# Designing a Minibinder Against an HPt Domain

The target is an HPt domain-containing protein from a Rhodospirillaceae bacterium; such domains relay phosphoryl groups in bacterial signalling. The binder is a minibinder of 94 residues.

Target sequence: MASEPGPAIDLDHLGIYTQGNRDLELELLTMFLPNAQGYVDAMAEQAEVVHDSEAWWMSAHSLKGVSLGVGAGQLAELAEAAELLRDGAAHRRQEQIAALRSALERVRRFVAELG

Starting binder sequence: MLKRFLKALIKALEKAKKESSGIEAEILEDVIEQLKEAAEIEDEDEIAKRIEKVHKESDELYEKHGIPENYGFAWLTLVADIAINLRKEKIAKQ

A model of the two together, with the target as the first chain:
């Protein structure tokens, strides 16, 4: 049987660390979103002008870590792909930013429906 | 708020340590000890600095020893990130 696409946040994984505390989960996710947006925005600025590949990698690496932490699997996968574009072409980085923004919006909608 | 996240993180890392062995268990034991010390601090700015230091040092050790990242360690990354940005957000609103 074909499986349905997974949710934007894997609450079973997040629940391991929150012990099922919905209030803690919502507080965490509410703080995660602007931070994740900040990393994506920083990467977008860096993708427009070819410069410091270290800054690109650090933002992508941080985004991957925080996304894994909250259980945002799609975001984490896209952030990992962004890490691999450290020395990649600017247009590839710009395409990755579009994908990251779409995935982040999916997470934002998921969190809004939880609250 | 930060202390709530830190307490949850410590519990998660204690579970991860019990399920680990060798050098990973040693790293996690040190991380847990340092985070428990941080949890006793009243100054949230100092707590945040301590969490950031612990994360940076342990991330370097995980990389050095080729230890696969896991969700417990990713949670440390998440809490460290939140701690830093909560401080920045607080200052911007004053």
């Amino acid at each position: 049987m074909a499986s349905e696409p997974g949710p934007a946040i894997d609450l079973d994984h997040l629940g391991i660390y929150t012990q099922g505390n919905r209030d803690l989960e919502l507080e965490l996710l509410t703080m995660f979103l602007p931070n994740a947006q900040g990393y994506v925005d920083a990467m977008a600025e860096q993708a427009e002008v070819v410069h410091d590949s270290e800054a690109w990698w650090m933002s992508a690496h941080s985004l991957k870590g925080v996304s894994l932490g909250v259980g945002a699997g799609q975001l984490a996968e896209l952030a990992e792909a962004a890490e691999l574009l450290r020395d990649g072409a600017a247009h590839r980085r710009q395409e990755q930013i579009a994908a990251l923004r779409s995935a982040l919006e999916r997470v934002r909608r998921f969190v809004a429906e939880l609250g | 708020m930060l202390k709530r996240f830190l307490k949850a993180l410590i519990k998660a890392l204690e579970k991860a340590k019990k399920e680990s062995s060798g050098i990973e268990a040693e790293i996690l034991e040190d991380v847990i000890e340092q985070l428990k010390e941080a949890a006793e601090i009243e100054d949230e700015d100092e707590i945040a600095k301590r969490i950031e230091k612990v994360h940076k040092e342990s991330d370097e050790l995980y990389e050095k020893h080729g230890i696969p990242e896991n969700y417990g360690f990713a949670w440390l990354t998440l809490v460290a990130d939140i701690a830093i940005n909560l401080r920045k957000e607080k200052i911007a609103k004053q």

No binding measurements stand behind this document: structures and outcomes alike are computed.

The site is a mostly nonpolar, helical surface. The target's H13, L14, I16 and Y17 lie at one end, L24, L28, M31 and F32 run through the middle, N35 and Y39 add polar groups, and G65, V66, L68, G69 and V70 form a neighbouring wall. The binder covers it with helices 1 and 4. From helix 1, F5 reaches L24, L28 and M31, and R4 forms a salt bridge with E27. From helix 4, Y71, W75, L78 and I82 supply nonpolar contact, while D81 hydrogen-bonds to N35 and Y39.

Each round edits the template, the best design so far, and an edit is kept only if the prediction improves.

## Round 1: E63L and W75F

E63L changes helix 3 at the edge of the interface; W75F changes the middle of the helix 4 face. Together they are predicted to be beneficial, and the pair enters the template. E63 has no lasting partner on the target, whereas L63 rests against W57. At 75, the smaller phenylalanine keeps the contacts with Y17 and L28 but gives up G69. A nonpolar side chain facing W57 may help, though the pair cannot be separated here.

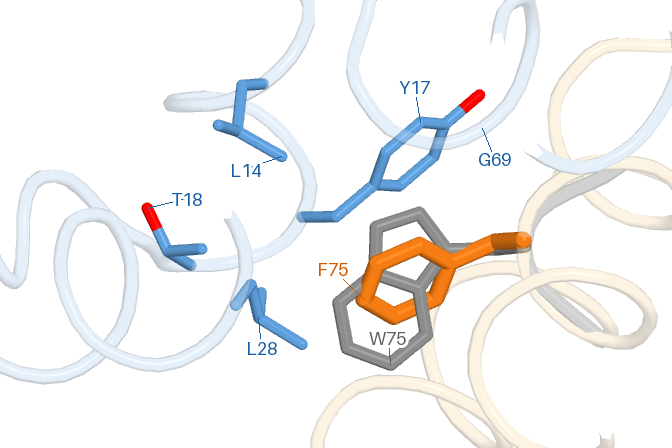
W75F in close-up, with the old side chain in gray, the new one in orange and the target's L14, Y17, T18, L28 and G69 in blue. Only one of the repeated predictions is pictured each time, with dashes for its possible hydrogen bonds; the text follows the consensus of the predictions, so the two can differ.

## Round 2: L78K

This single edit puts a lysine in the centre of the helix 4 face. The complex is predicted to be strongly destabilized, so the template stands. L78 sits against the target's F32, V66, G69 and V70; with K78, the model no longer settles on a reliable placement. The likely reason is charge: lysine brings a positive group into a nonpolar pocket.

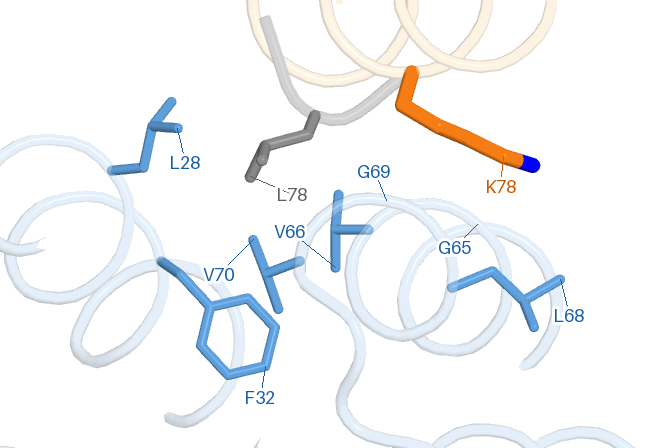
L78K in close-up, with the target's L28, F32, G65, V66, L68, G69 and V70.

## Round 3: L63E and D81G

L63E restores the original glutamate on helix 3, and D81G strips the side chain from a polar position on helix 4. The modelled interface deteriorates severely, and the template is unchanged. L63 loses its contact with W57. D81 hydrogen-bonds to N35 and Y39 and also touches V66; G81 retains only a hydrogen bond from its own backbone to N35. Glycine has no carboxylate to offer these polar partners, a plausible part of the loss, but the two edits are not separated.

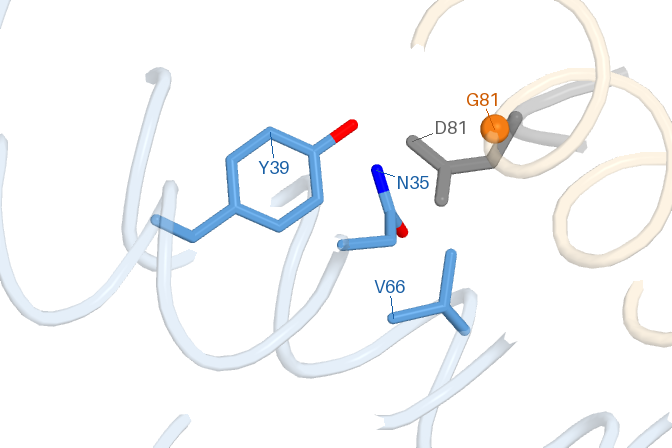
D81G in close-up, with the target's N35, Y39 and V66.

## Round 4: K11R and A74G

K11R keeps a positive charge on helix 1, while A74G removes a methyl group from helix 4. Predicted affinity increases, and both edits join the template. K11 makes only slight contact with Q19, but R11 hydrogen-bonds to Q19 and to the backbone of Y17. A74 touches L68, a contact that G74 largely gives up. Nearby, the backbone of G72 gains a hydrogen bond to Y17, and F75 regains G69. Arginine's larger hydrogen-bonding group may contribute, but the share due to each edit is unknown.

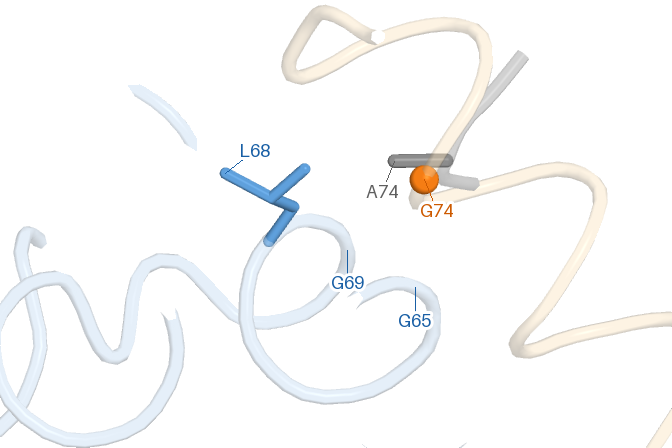
A74G in close-up, with the target's G65, L68 and G69.

## Round 5: D59S

This edit shortens a side chain on helix 3 and removes its charge. The result is expected to be a weaker binder, and the template stays. D59 hydrogen-bonds to the target's H61 and lies against it; S59 has no lasting partner. L63 also loses W57, and D81 loses its hydrogen bond to N35. Serine is probably too short to replace the aspartate's contact with H61.

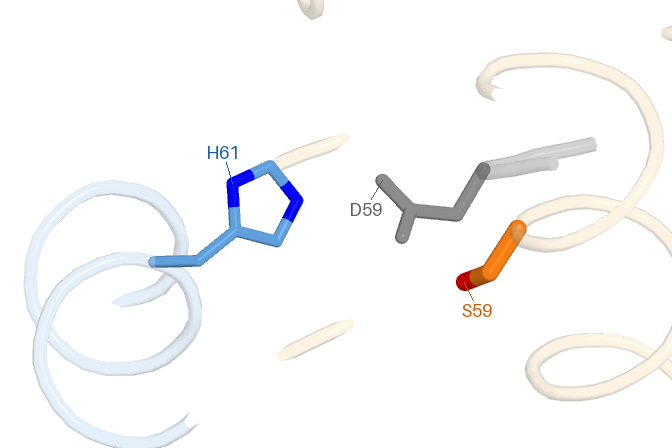
D59S in close-up, with the target's H61.

## Round 6: A8V and F75E

A8V enlarges a small residue on helix 1, and F75E places an acid in the middle of helix 4. The pair is predicted to be highly deleterious and is dropped. V8 still touches Y17, as A8 does. F75 meets L14, Y17, L28 and G69, but E75 keeps only Y17. A new salt bridge between the binder's E69 and the target's K64 does not rescue the prediction. A negative charge suits this nonpolar patch poorly, which may explain much of the loss, although A8V is not tested alone.

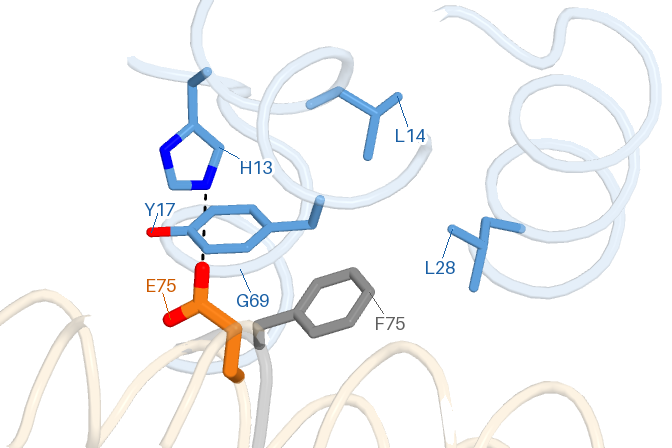
F75E in close-up, with the target's H13, L14, Y17, L28 and G69.

## Round 7: R11P

Here helix 1 exchanges its arginine for proline, with nothing else altered. Predicted affinity decreases, and R11 remains in the template. R11's hydrogen bonds to Q19 and the backbone of Y17 disappear, and P11 finds no lasting partner. K15 also loses I16, and F75 loses G69. Proline's side chain has no hydrogen-bonding group, a simple reason for the lost contacts.

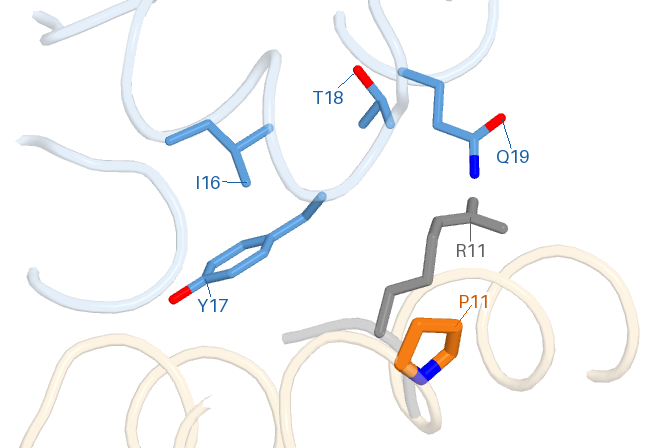
R11P in close-up, with the target's I16, Y17, T18 and Q19.

## Round 8: N85H

N85 lies toward the end of helix 4, and this edit gives it a larger, aromatic side chain. The change is predicted to be neutral, so it is not carried forward. N85 hydrogen-bonds to the target's N35, while H85 makes only marginal contact there. That hydrogen bond may therefore contribute little.

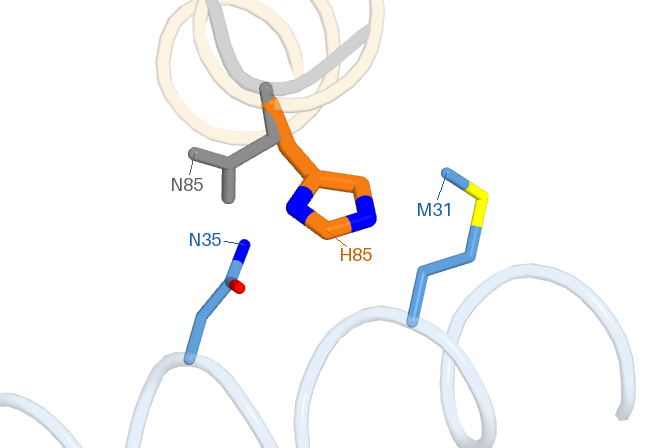
N85H in close-up, with the target's M31 and N35.

## Round 9: Y71I and F75R

Both edits fall on helix 4: Y71I replaces an aromatic ring with a branched aliphatic chain, and F75R replaces one with a charged chain. The combination is expected to be a weaker binder and is set aside. I71 keeps H13 and exchanges L68 for Y17. R75 gains hydrogen bonds to the backbones of H13 and G69 but loses L14 and L28. The hydrogen bonds to Y17 from R11's side chain and G72's backbone also vanish. Arginine's charge may fit poorly beside those leucines, though Y71I could share the blame.

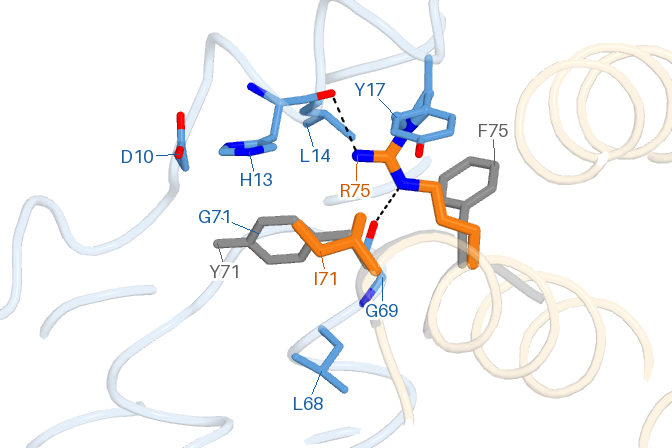
Y71I and F75R in close-up, with the target's D10, H13, L14, Y17, L68, G69 and G71.

## Round 10: G72L

This edit adds a bulky side chain near the start of helix 4. It is predicted to destabilize the complex, and G72 stays. The backbone hydrogen bond from G72 to the target's Y17 gives way to contact between L72's side chain and the same residue. E69 gains a salt bridge with K64, but F75 loses G69. Leucine's bulk may disturb the close fit that glycine allows.

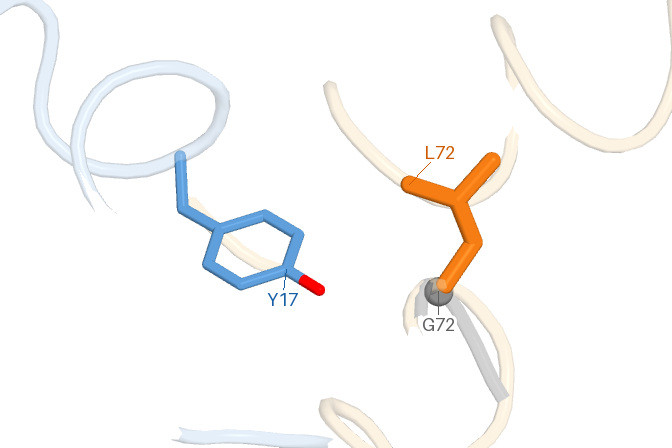
G72L in close-up, with the target's Y17.

## Round 11: Y71P

Proline replaces tyrosine near the start of helix 4, this time as a lone edit. The modelled interface improves, and P71 enters the template. Both residues touch the target's H13 and L68, so direct contacts do not explain the gain. Around them, E69 gains G65 and T77 shifts from G65 to V66, while D59 loses H61. Proline is often well tolerated in a helix's first turn, which may matter here.

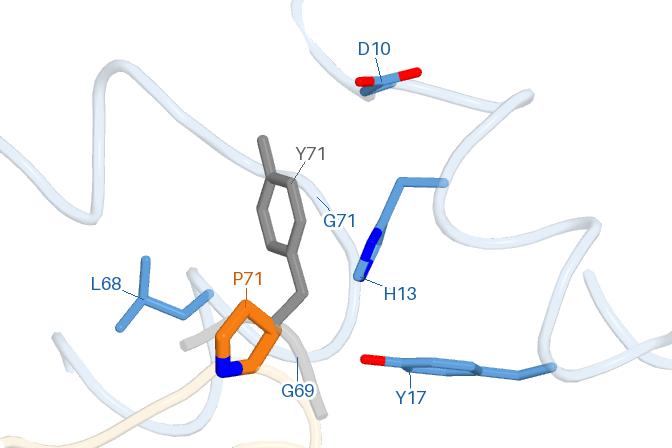
Y71P in close-up, with the target's D10, H13, Y17, L68, G69 and G71.

## Round 12: R11K and F75W

Two original residues return, lysine on helix 1 and tryptophan on helix 4. Predicted affinity decreases sharply, and the template keeps R11 and F75. K11 loses the hydrogen bond to the backbone of Y17 and most of its contact with Q19. W75 actually gains contact with L14 and a hydrogen bond to the backbone of G69, so its own contacts do not account for the drop. Elsewhere, A8 loses Y17 and R4 loses L24. Which edit costs more remains open.

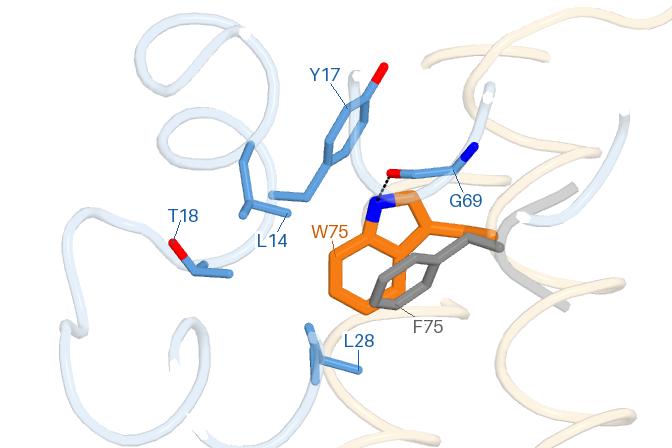
F75W in close-up, with the target's L14, Y17, T18, L28 and G69.

## Round 13: A8P and G74I

A8P puts a proline within helix 1, and G74I adds a bulky aliphatic chain to helix 4. The complex is predicted to be strongly destabilized, and neither edit is kept. P8 nearly loses A8's contact with Y17. I74 gains L68, yet P71 loses H13 and K15 loses I16. Isoleucine's size may force these shifts, but proline in helix 1 is an equally possible cause.

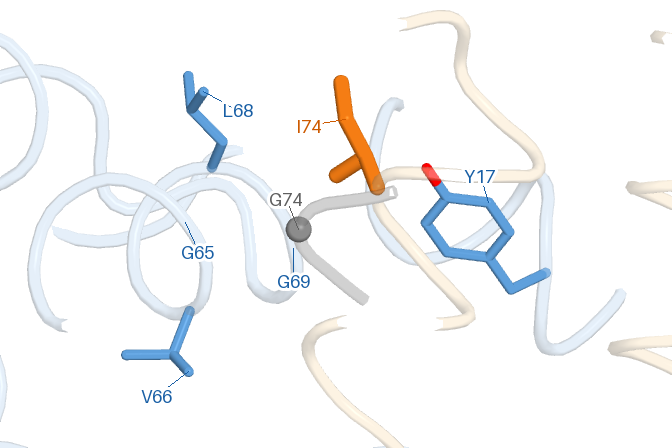
G74I in close-up, with the target's Y17, G65, V66, L68 and G69.

## Round 14: A8G and L86F

A8G trims helix 1 to its smallest residue, while L86F puts an aromatic ring near the end of helix 4. Together they are predicted to be deleterious, leaving the template as it is. G8 has little contact with Y17, and F86 loses the slight contact L86 has with M31. M1 also loses M31, and R4 loses L24. Glycine lacks the methyl group that alanine offers Y17, a possible contribution to the result.

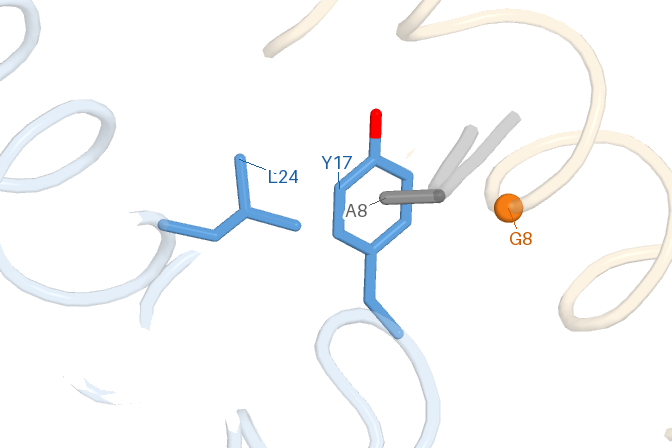
A8G in close-up, with the target's Y17 and L24.

## Round 15: R11Y and G74Y

Tyrosine appears twice, replacing arginine on helix 1 and glycine on helix 4. The result is expected to be a much weaker binder, and both edits are rejected. Y11 still lies against Q19 but loses R11's hydrogen bond to the backbone of Y17. Y74 reaches L68, while A8 loses Y17 and P71 loses H13. Tyrosine's bulk at 74 may disturb its neighbours, though the loss cannot be divided between the edits.

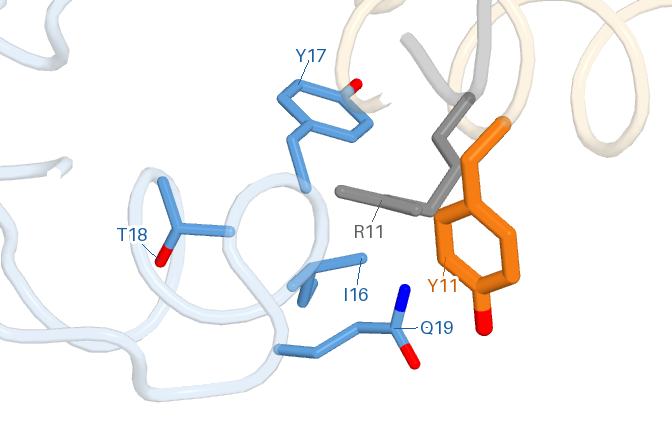
R11Y in close-up, with the target's I16, Y17, T18 and Q19.

## Round 16: A8I and T77S

A8I enlarges the helix 1 position, and T77S removes a methyl group from helix 4. The modelled interface deteriorates, so the template holds. I8 keeps Y17 and adds L24, but S77 exchanges V66 for G65. R4 loses L24, and D81 loses its hydrogen bond to N35. The extra contact at 8 does not explain the decline; the changes around it may.

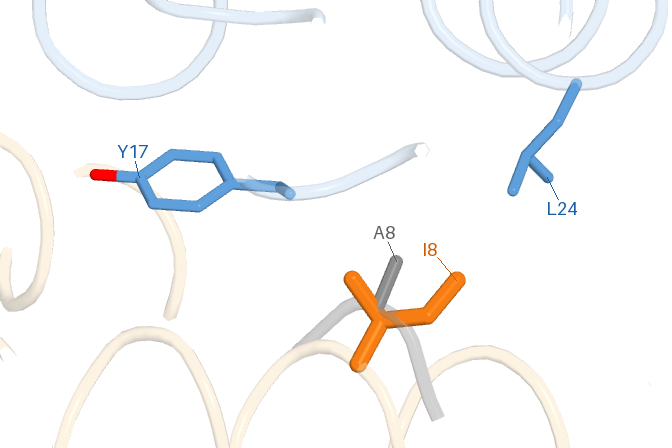
A8I in close-up, with the target's Y17 and L24.

## The final design

The best design is the template from round 11, carrying E63L, W75F, K11R, A74G and Y71P. It is predicted to be a far stronger binder than the starting design.

Final binder sequence: MLKRFLKALIRALEKAKKESSGIEAEILEDVIEQLKEAAEIEDEDEIAKRIEKVHKESDELYLKHGIPENPGFGFLTLVADIAINLRKEKIAKQ

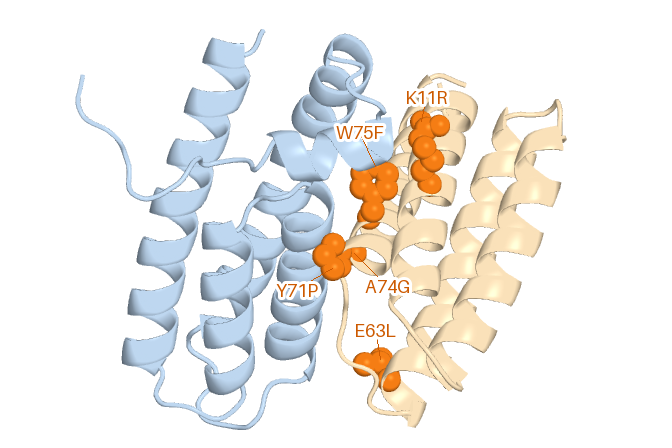
The whole final complex, with the target in pale blue, the binder in pale orange and the side chains that differ from the start as orange spheres.

## What this target wants from a binder

The predictions favor a nonpolar centre on helix 4. Position 78 has the clearest case: leucine suits the pocket around F32 and V66, and lysine alone is heavily penalized. Position 75 appears to want phenylalanine, against Y17, L28 and G69. Glutamate, arginine and tryptophan there all accompany losses, though always beside another edit.

Around that centre, polar groups need matching partners. Arginine at 11 serves the backbone of Y17 and the side chain of Q19; proline alone weakens the prediction, and lysine and tyrosine fare badly in pairs. Aspartate at 81 suits N35 and Y39, although glycine was tried only alongside L63E. Aspartate at 59 is favored over serine, yet its contact with H61 is not indispensable, since Y71P improves the prediction while losing it.

Small residues matter where the chains run close. Glycine at 72 is favored over leucine, and glycine at 74 seems preferable to isoleucine or tyrosine. Alanine at 8 looks like a sensible default, since glycine, valine, isoleucine and proline all appear in losing pairs. Proline is favored at 71 but not at 11, so its value depends on position.

What to avoid, then, is charge in the nonpolar centre, bulk at 72 and probably 74, and the loss of R11's hydrogen bonds. Added contacts alone are a poor guide: W75, I74 and I8 each gain some in designs predicted to be worse.